The starting design is a nanobody of 114 residues, modelled against GrpE, a co-chaperone from Streptococcus. It lies across a patch of strands and loops, making contact through CDR2, CDR3 and part of its framework. The structures and the direction of each binding change are computed, and none has been confirmed by measurement.

The target, which may be just one domain of GrpE: MSEEIKNEEIVEEVEATEEVVETPEKSELDLANERAEEFENKYLRAHAEMQNIQRRANEERQTIQRYRSQDLAKKILPSLDNLERALQVEGLTEDVKKGLEMVQESLIQALKEEGVEEVATDVFDPNLHMAIQTVPATDDCPAEHIAQVFQKGYKLHERLLRPAMVVVSE

The starting nanobody: QVQLVESGGGLVQAGGSLRLSCAASGSKEEVDNAGWYRQAPGKQRELVAAIFDDGDPFYADSVKGRFTLSRDNAKNTVYLQMNSLKPEDTAVYYCNVLFDRFYWGQGTQVTVSS

A model of the two together, with the target as the first chain:
Amino acid sequence: MSEEIKNEEIVEEVEATEEVVETPEKSELDLANERAEEFENKYLRAHAEMQNIQRRANEERQTIQRYRSQDLAKKILPSLDNLERALQVEGLTEDVKKGLEMVQESLIQALKEEGVEEVATDVFDPNLHMAIQTVPATDDCPAEHIAQVFQKGYKLHERLLRPAMVVVSE
Amino acid sequence: QVQLVESGGGLVQAGGSLRLSCAASGSKEEVDNAGWYRQAPGKQRELVAAIFDDGDPFYADSVKGRFTLSRDNAKNTVYLQMNSLKPEDTAVYYCNVLFDRFYWGQGTQVTVSS
């Protein structure tokens, strides 16, 4: 490495005057310039690769942060189901019903702030819903529409946390 | 890229048995939610059996007591054991698996002759 740095410049002109009889040897300056250019090209390529690695790492970090609540949200969903069932019990006092509704609203709001939303339940979509039962179509609920929701589905941004379990009109 | 491969279909006489397999590859996640569906000619695809997160299986009424769904998380594979097969069970059987979204297999033909 250090010996390649020593000699410089003089030699480029000499090669222009050489006869065809001999293959000219490159000067130490020519070799040093070629090496410098090689290192510059390698540096530029390495720098571009490093920028690509950093970009991919940042994108991965953003995905991890975007979905950080996925596992917790999935574990909370059974409690939401139990709460919905509790609200359907006959004979609840007004105070108990109101208290349970406040808990439900707080949980739904917390999940929404993390990006968790209910799956839409209008038109049946096999990529969002699980049709566990079918019923005849009616004027109010035509074929391939959801007639009833047995269990709500949830998504976190673009990811499906669980499908909705539904009755589909046929 | 996630891919599902179904196998185990074929021709069988009524009263016979088949075991379908659905192997998932290309995901680091375990199979928590999966289902088997079938589609007979001229009919819509229908859910036959499903596994949920806690392993409580669902079965359509037409197959209860005859079909058994199981999974092997070490192999990321879901099975459907089909016993006491009937001609009306003839269909293309599809599996699906939920990771970040539902992924579907290409289907395997099951034909039950009387």

Residues are numbered sequentially along each chain, not by an antibody scheme. In the binder's CDR2, Ala50 and Phe52 rest on the target's Met130, with Phe52 also reaching Met165, while Phe58 joins framework Leu47 on the target's Ile132. In CDR3, Leu98 and Phe102 meet the target's Leu160, and Asp100 forms a backbone-to-backbone hydrogen bond with it. From the framework, Trp104 and Gln44 hydrogen-bond to the target's Asn127 and Glu144, respectively. Each mutant is built on the working design, the best so far, and compared with it.

Due to Phe58Ile, the predicted interaction is badly undermined. The binder's Phe58 lays its ring against Ile132, in a target loop, and with isoleucine there the complex can no longer be modelled with confidence. Both side chains are hydrophobic, so the likely problem is shape: a short, branched group cannot offer the broad face of a ring.

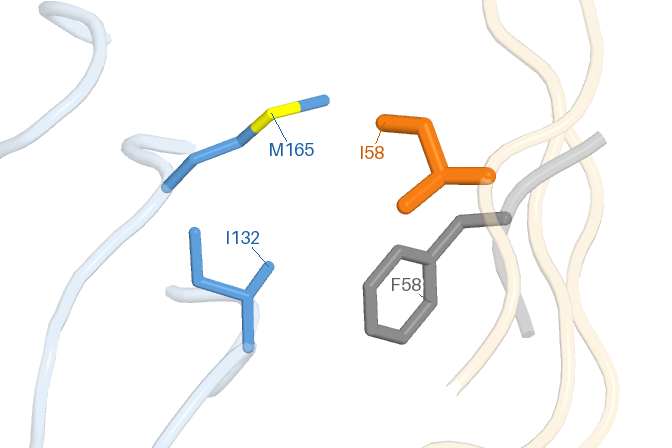
Phe58Ile beside the target's Ile132 and Met165, with the old side chain in gray, the new one in orange and target residues in blue. In every panel, a dashed line is a polar contact in that particular model; only those that persist from model to model count as bonds in the text.

Carrying Leu98Val, the binder is expected to bind far worse than the working design. Leu98, in CDR3, presses against Leu160 on a target strand, whereas the valine mutant finds no reliable placement. Valine is a carbon shorter and branches closer to the backbone, so it may simply fail to reach.

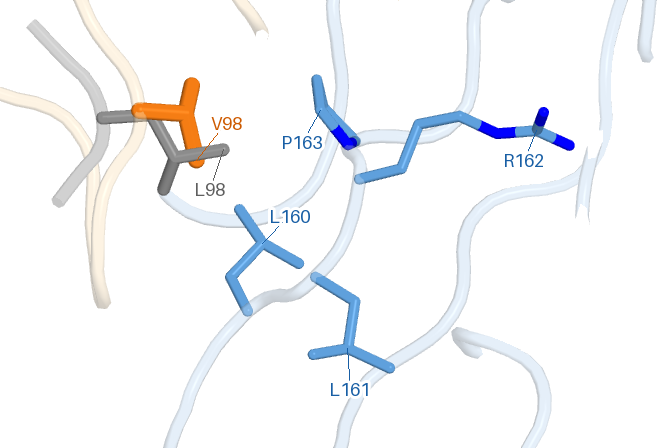
Leu98Val near the target's Leu160, Leu161, Arg162 and Pro163.

The Phe52Leu mutant, set against the target, shows a predicted gain in affinity. Leucine touches the same target residues as phenylalanine, Met130 and Met165, so the contacts alone don't explain the gain. Perhaps a smaller hydrophobic group settles more easily against these flexible methionines. Leu52 becomes part of the working design.

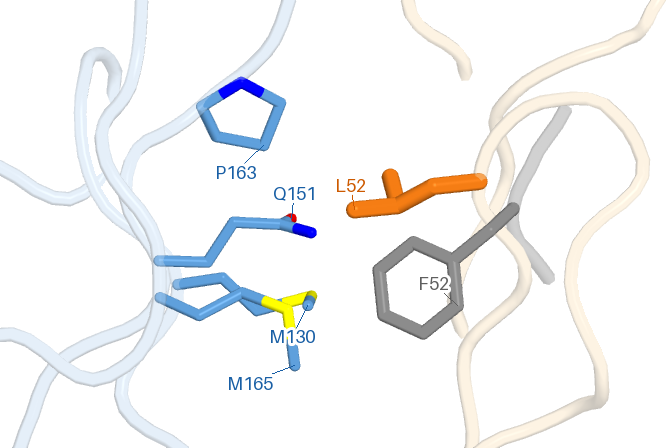
Phe52Leu among the target's Met130, Gln151, Pro163 and Met165.

The Leu98Tyr mutant's computed affinity for the target falls sharply. Leucine's contact with the target's Leu160 gives way to a complex with no dependable arrangement. Tyrosine brings a large, rigid ring and a hydroxyl, which may be more than the space can hold. Leu98 stays.

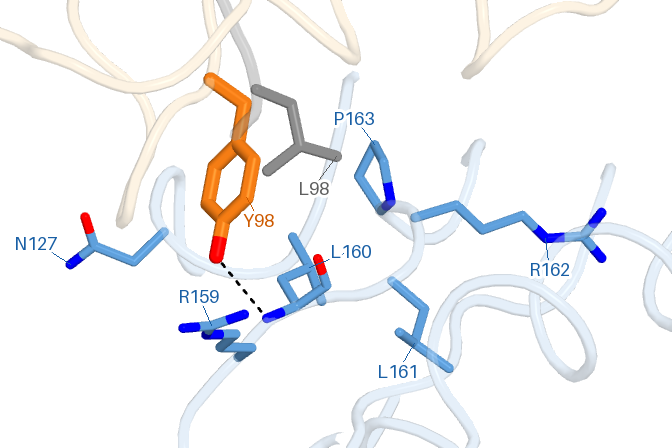
Leu98Tyr with the target's Asn127 and the stretch from Arg159 to Pro163.

A change is made to the binder's CDR3: Phe102Met. The predicted outcome for binding is a decline. Methionine keeps the ring's partners on the target, Asn127, Leu160 and Pro163, so no lost contact accounts for it. A slim, flexible chain plausibly covers them less fully than a flat ring, and gives up more freedom when it binds.

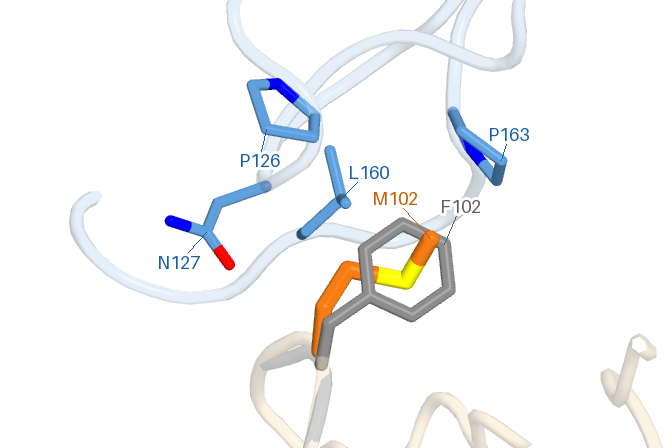
Phe102Met next to the target's Pro126, Asn127, Leu160 and Pro163.

Against the target, the Asp54Glu form is predicted to perform on a par with the working design. Neither acid makes a lasting contact with GrpE from this CDR2 position. The change keeps the charge and adds a little length where there seems to be nothing to reach, and Asp54 is retained.

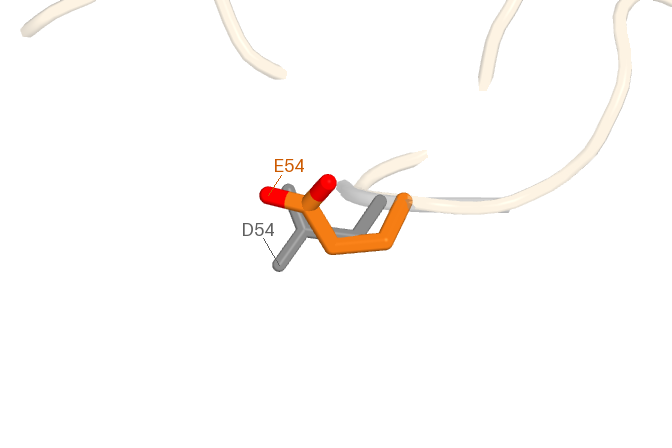
Asp54Glu, with no target residue near enough to be shown.

With Phe99Gln, the modelled interaction is severely undermined. Before and after, this CDR3 residue only grazes the target's Lys74 and Leu160, so its direct contacts leave the loss unexplained. One possibility is that the ring supports the loop's shape, holding its neighbors Leu98 and Asp100 in position in a way that polar glutamine cannot.

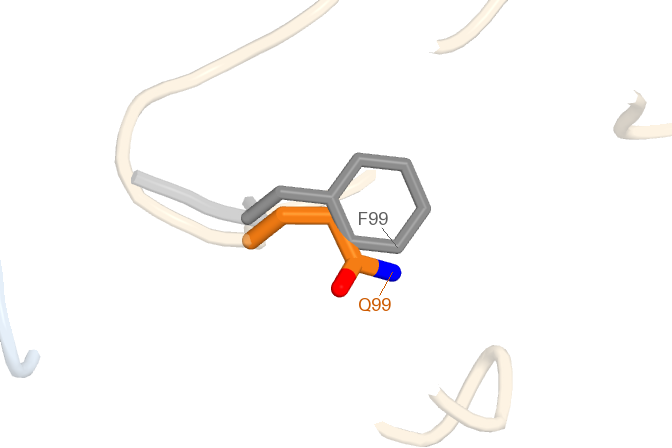
Phe99Gln, with no target residue within drawing range.

Carrying Leu98Arg, the binder is predicted to bind much more weakly than the working design. The leucine that sat on the target's Leu160 is gone, and no convincing complex emerges. Arginine would put a long, positively charged side chain on a hydrophobic spot flanked by the target's own Arg159 and Arg162, which is probably a poor match in both size and charge.

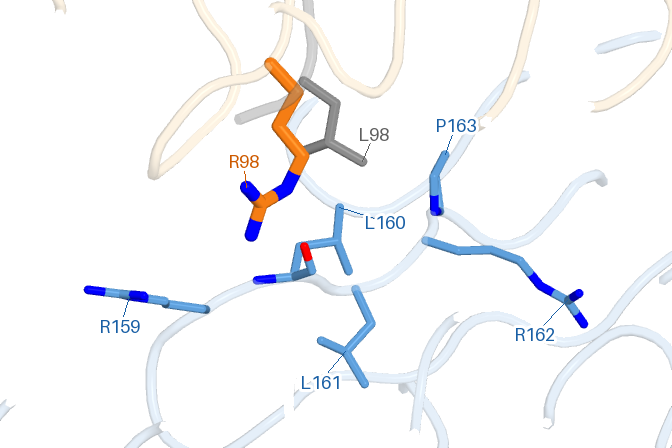
Leu98Arg alongside the target's Arg159, Leu160, Leu161, Arg162 and Pro163.

The Leu98Ser mutant shows a large loss in computed affinity. Serine only brushes the target's Leu160 and Pro163, and the interface shifts around it. The binder's Asp32 gains a salt bridge to Lys74, while its Asn33 hydrogen-bonds to the backbone of Leu161 and leans on Pro163. Meanwhile, the binder's Leu47 loses a contact with Met130, and Trp104 its hydrogen bond to Asn127. The new contacts evidently do not compensate. Taken with valine, tyrosine and arginine, this suggests that position 98 needs both the shape and the nonpolar character of leucine.

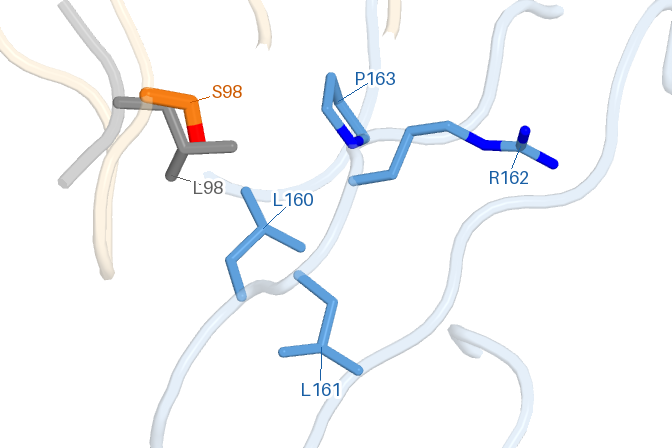
Leu98Ser facing the target's Leu160, Leu161, Arg162 and Pro163.

The Phe102Trp mutant's predicted affinity drops steeply. Locally, tryptophan looks attractive: it keeps the target's Asn127, Leu160 and Pro163, adds Met130, and hydrogen-bonds to the backbone of Asn127. Elsewhere, the binder's Asn33 bonds to the backbone of Leu161, and both Leu52 and Asp53 engage Arg162, the latter through a salt bridge. But the binder loses Asp100's backbone hydrogen bond with Leu160 and Trp104's bond to Asn127. The larger ring may push CDR3 out of position, a reminder that more contacts need not mean a better fit.

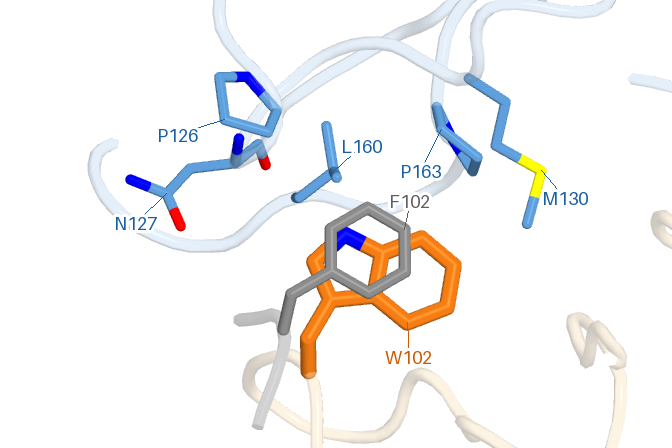
Phe102Trp amid the target's Pro126, Asn127, Met130, Leu160 and Pro163.

Another change is made at the same position: Phe102Arg. The expected outcome for binding is a major decline. Where phenylalanine nestles against the target's Asn127, Leu160 and Pro163, arginine leaves the binder's placement uncertain. Burying a charge against leucine and proline is likely to be costly, and Phe102 remains.

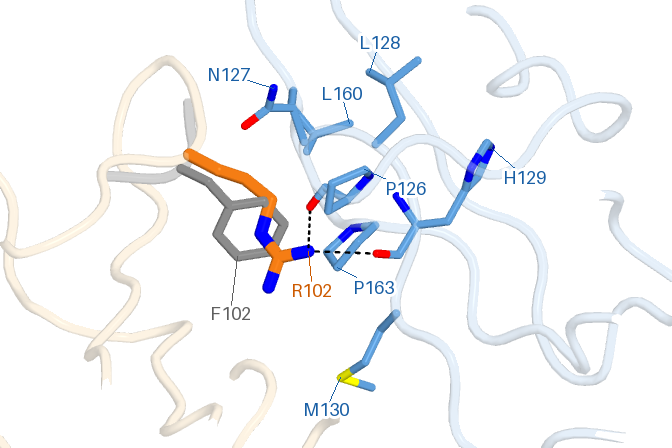
Phe102Arg with the target's Pro126 through Met130, Leu160 and Pro163.

Against the target, the Leu52Val form is predicted to perform better than the working design. Valine keeps the target's Met165 but trades Met130 for Pro163. Around it, the binder's Phe102 takes up Met130, Asn33 settles on Pro163, and Asp53 forms a salt bridge with Arg162. From phenylalanine to leucine to valine, each step down in size has helped, perhaps by letting the surfaces sit closer. The salt bridge alone is unlikely to be the whole story, since the Phe102Trp mutant has it too. Val52 is carried forward.

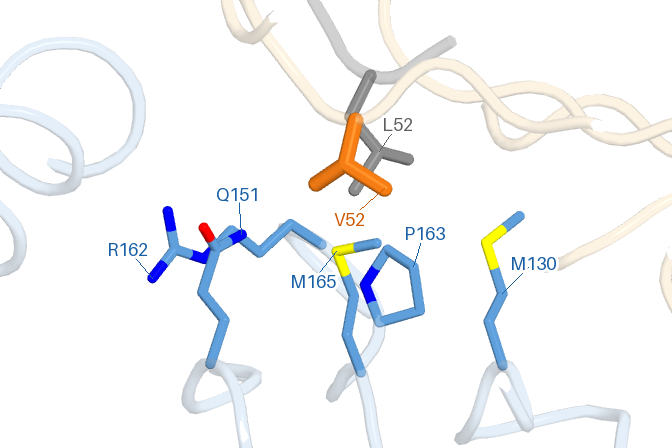
Leu52Val near the target's Met130, Gln151, Arg162, Pro163 and Met165.

Due to Phe102Met, now made alongside Val52, the computed interaction is greatly weakened. Methionine holds on to the target's Asn127, Leu160 and Pro163 but misses Met130, which the binder's Val52 picks up instead. The penalty is larger than it was with Leu52, possibly because the ring has since taken on the job of covering Met130.

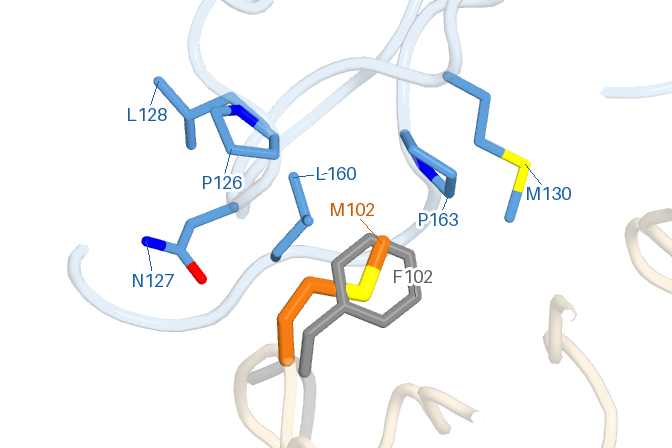
Phe102Met beside the target's Pro126, Asn127, Leu128, Met130, Leu160 and Pro163.

Carrying Asp54Glu together with Val52, the binder is expected to bind much like the working design. Although its neighbor Asp53 now pairs with the target's Arg162, position 54 still finds no consistent partner with either acid. The change is not kept.

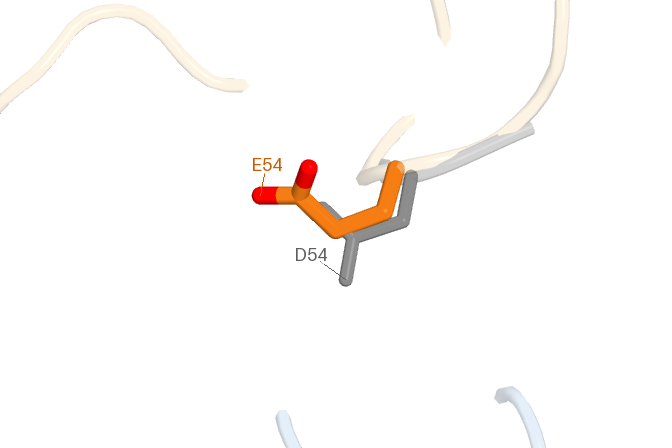
Asp54Glu, with no target residue lying close enough to appear.

The Asn96Tyr mutant shows a heavy loss in predicted affinity. Asn96, in CDR3, has only glancing contact with the target's Pro126 and Met130. Tyrosine does sit firmly on Met130, but the binder's Trp104 loses both its contact with Pro126 and its hydrogen bond to Asn127, and Asn33 comes away from Pro163. The ring seems to act as a wedge, making its own contact at the expense of others.

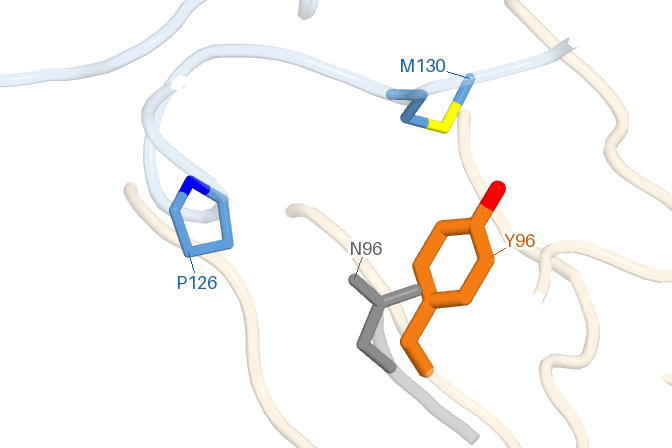
Asn96Tyr next to the target's Pro126 and Met130.

The Gly35Val mutant's modelled affinity decreases substantially. Gly35, in CDR1, just skims the target's Met130, and with valine no trustworthy complex is found. Glycine's lack of a side chain may be what leaves room for Met130, though valine could also disturb the nanobody's own fold.

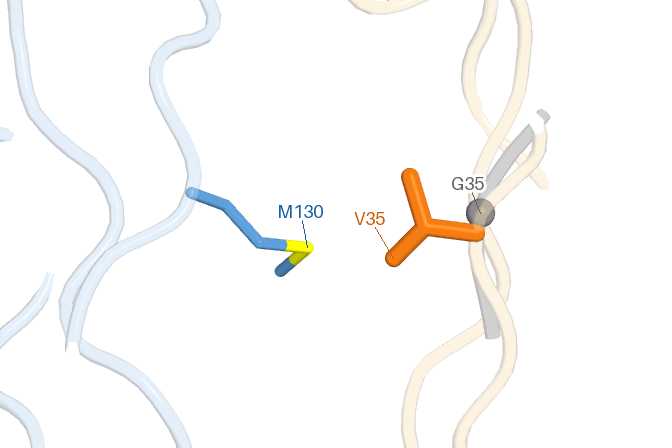
Gly35Val and the target's Met130.

The best design overall differs from the start only by Phe52Val, reached by way of leucine. Its predicted binding is far better than that of the starting design, and its interface is modelled with confidence.

Its sequence: QVQLVESGGGLVQAGGSLRLSCAASGSKEEVDNAGWYRQAPGKQRELVAAIVDDGDPFYADSVKGRFTLSRDNAKNTVYLQMNSLKPEDTAVYYCNVLFDRFYWGQGTQVTVSS

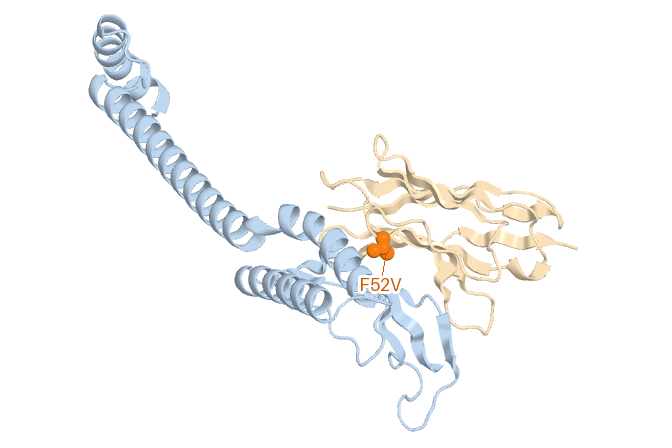
The whole final complex, with the target in pale blue, the binder in pale orange and the changed side chain, Val52, as orange spheres.

For this target, the predictions favor closely fitted hydrophobic side chains. The binder does best with leucine at 98 against the target's Leu160 and Arg162, phenylalanine at 102 across Asn127, Met130, Leu160 and Pro163, and phenylalanine at 58 on Ile132. Position 52 prefers a small nonpolar residue, valine, against Pro163 and Met165. Phe99 is worth keeping despite its slight contact, while position 54 accepts either acid.

Polar contacts accompany this packing in the best model: the binder's Asp100 pairs its backbone with Leu160, Trp104 hydrogen-bonds to Asn127, Glu29 to Gln70, and Asp53 forms a salt bridge with Arg162. These positions were never changed, so their individual worth is untested. The predictions argue against added bulk at 35 and 96 near the target's Met130, against charge or a different size at 98 and 102, and against new contacts bought at the cost of the hydrogen bonds made by Asp100 and Trp104.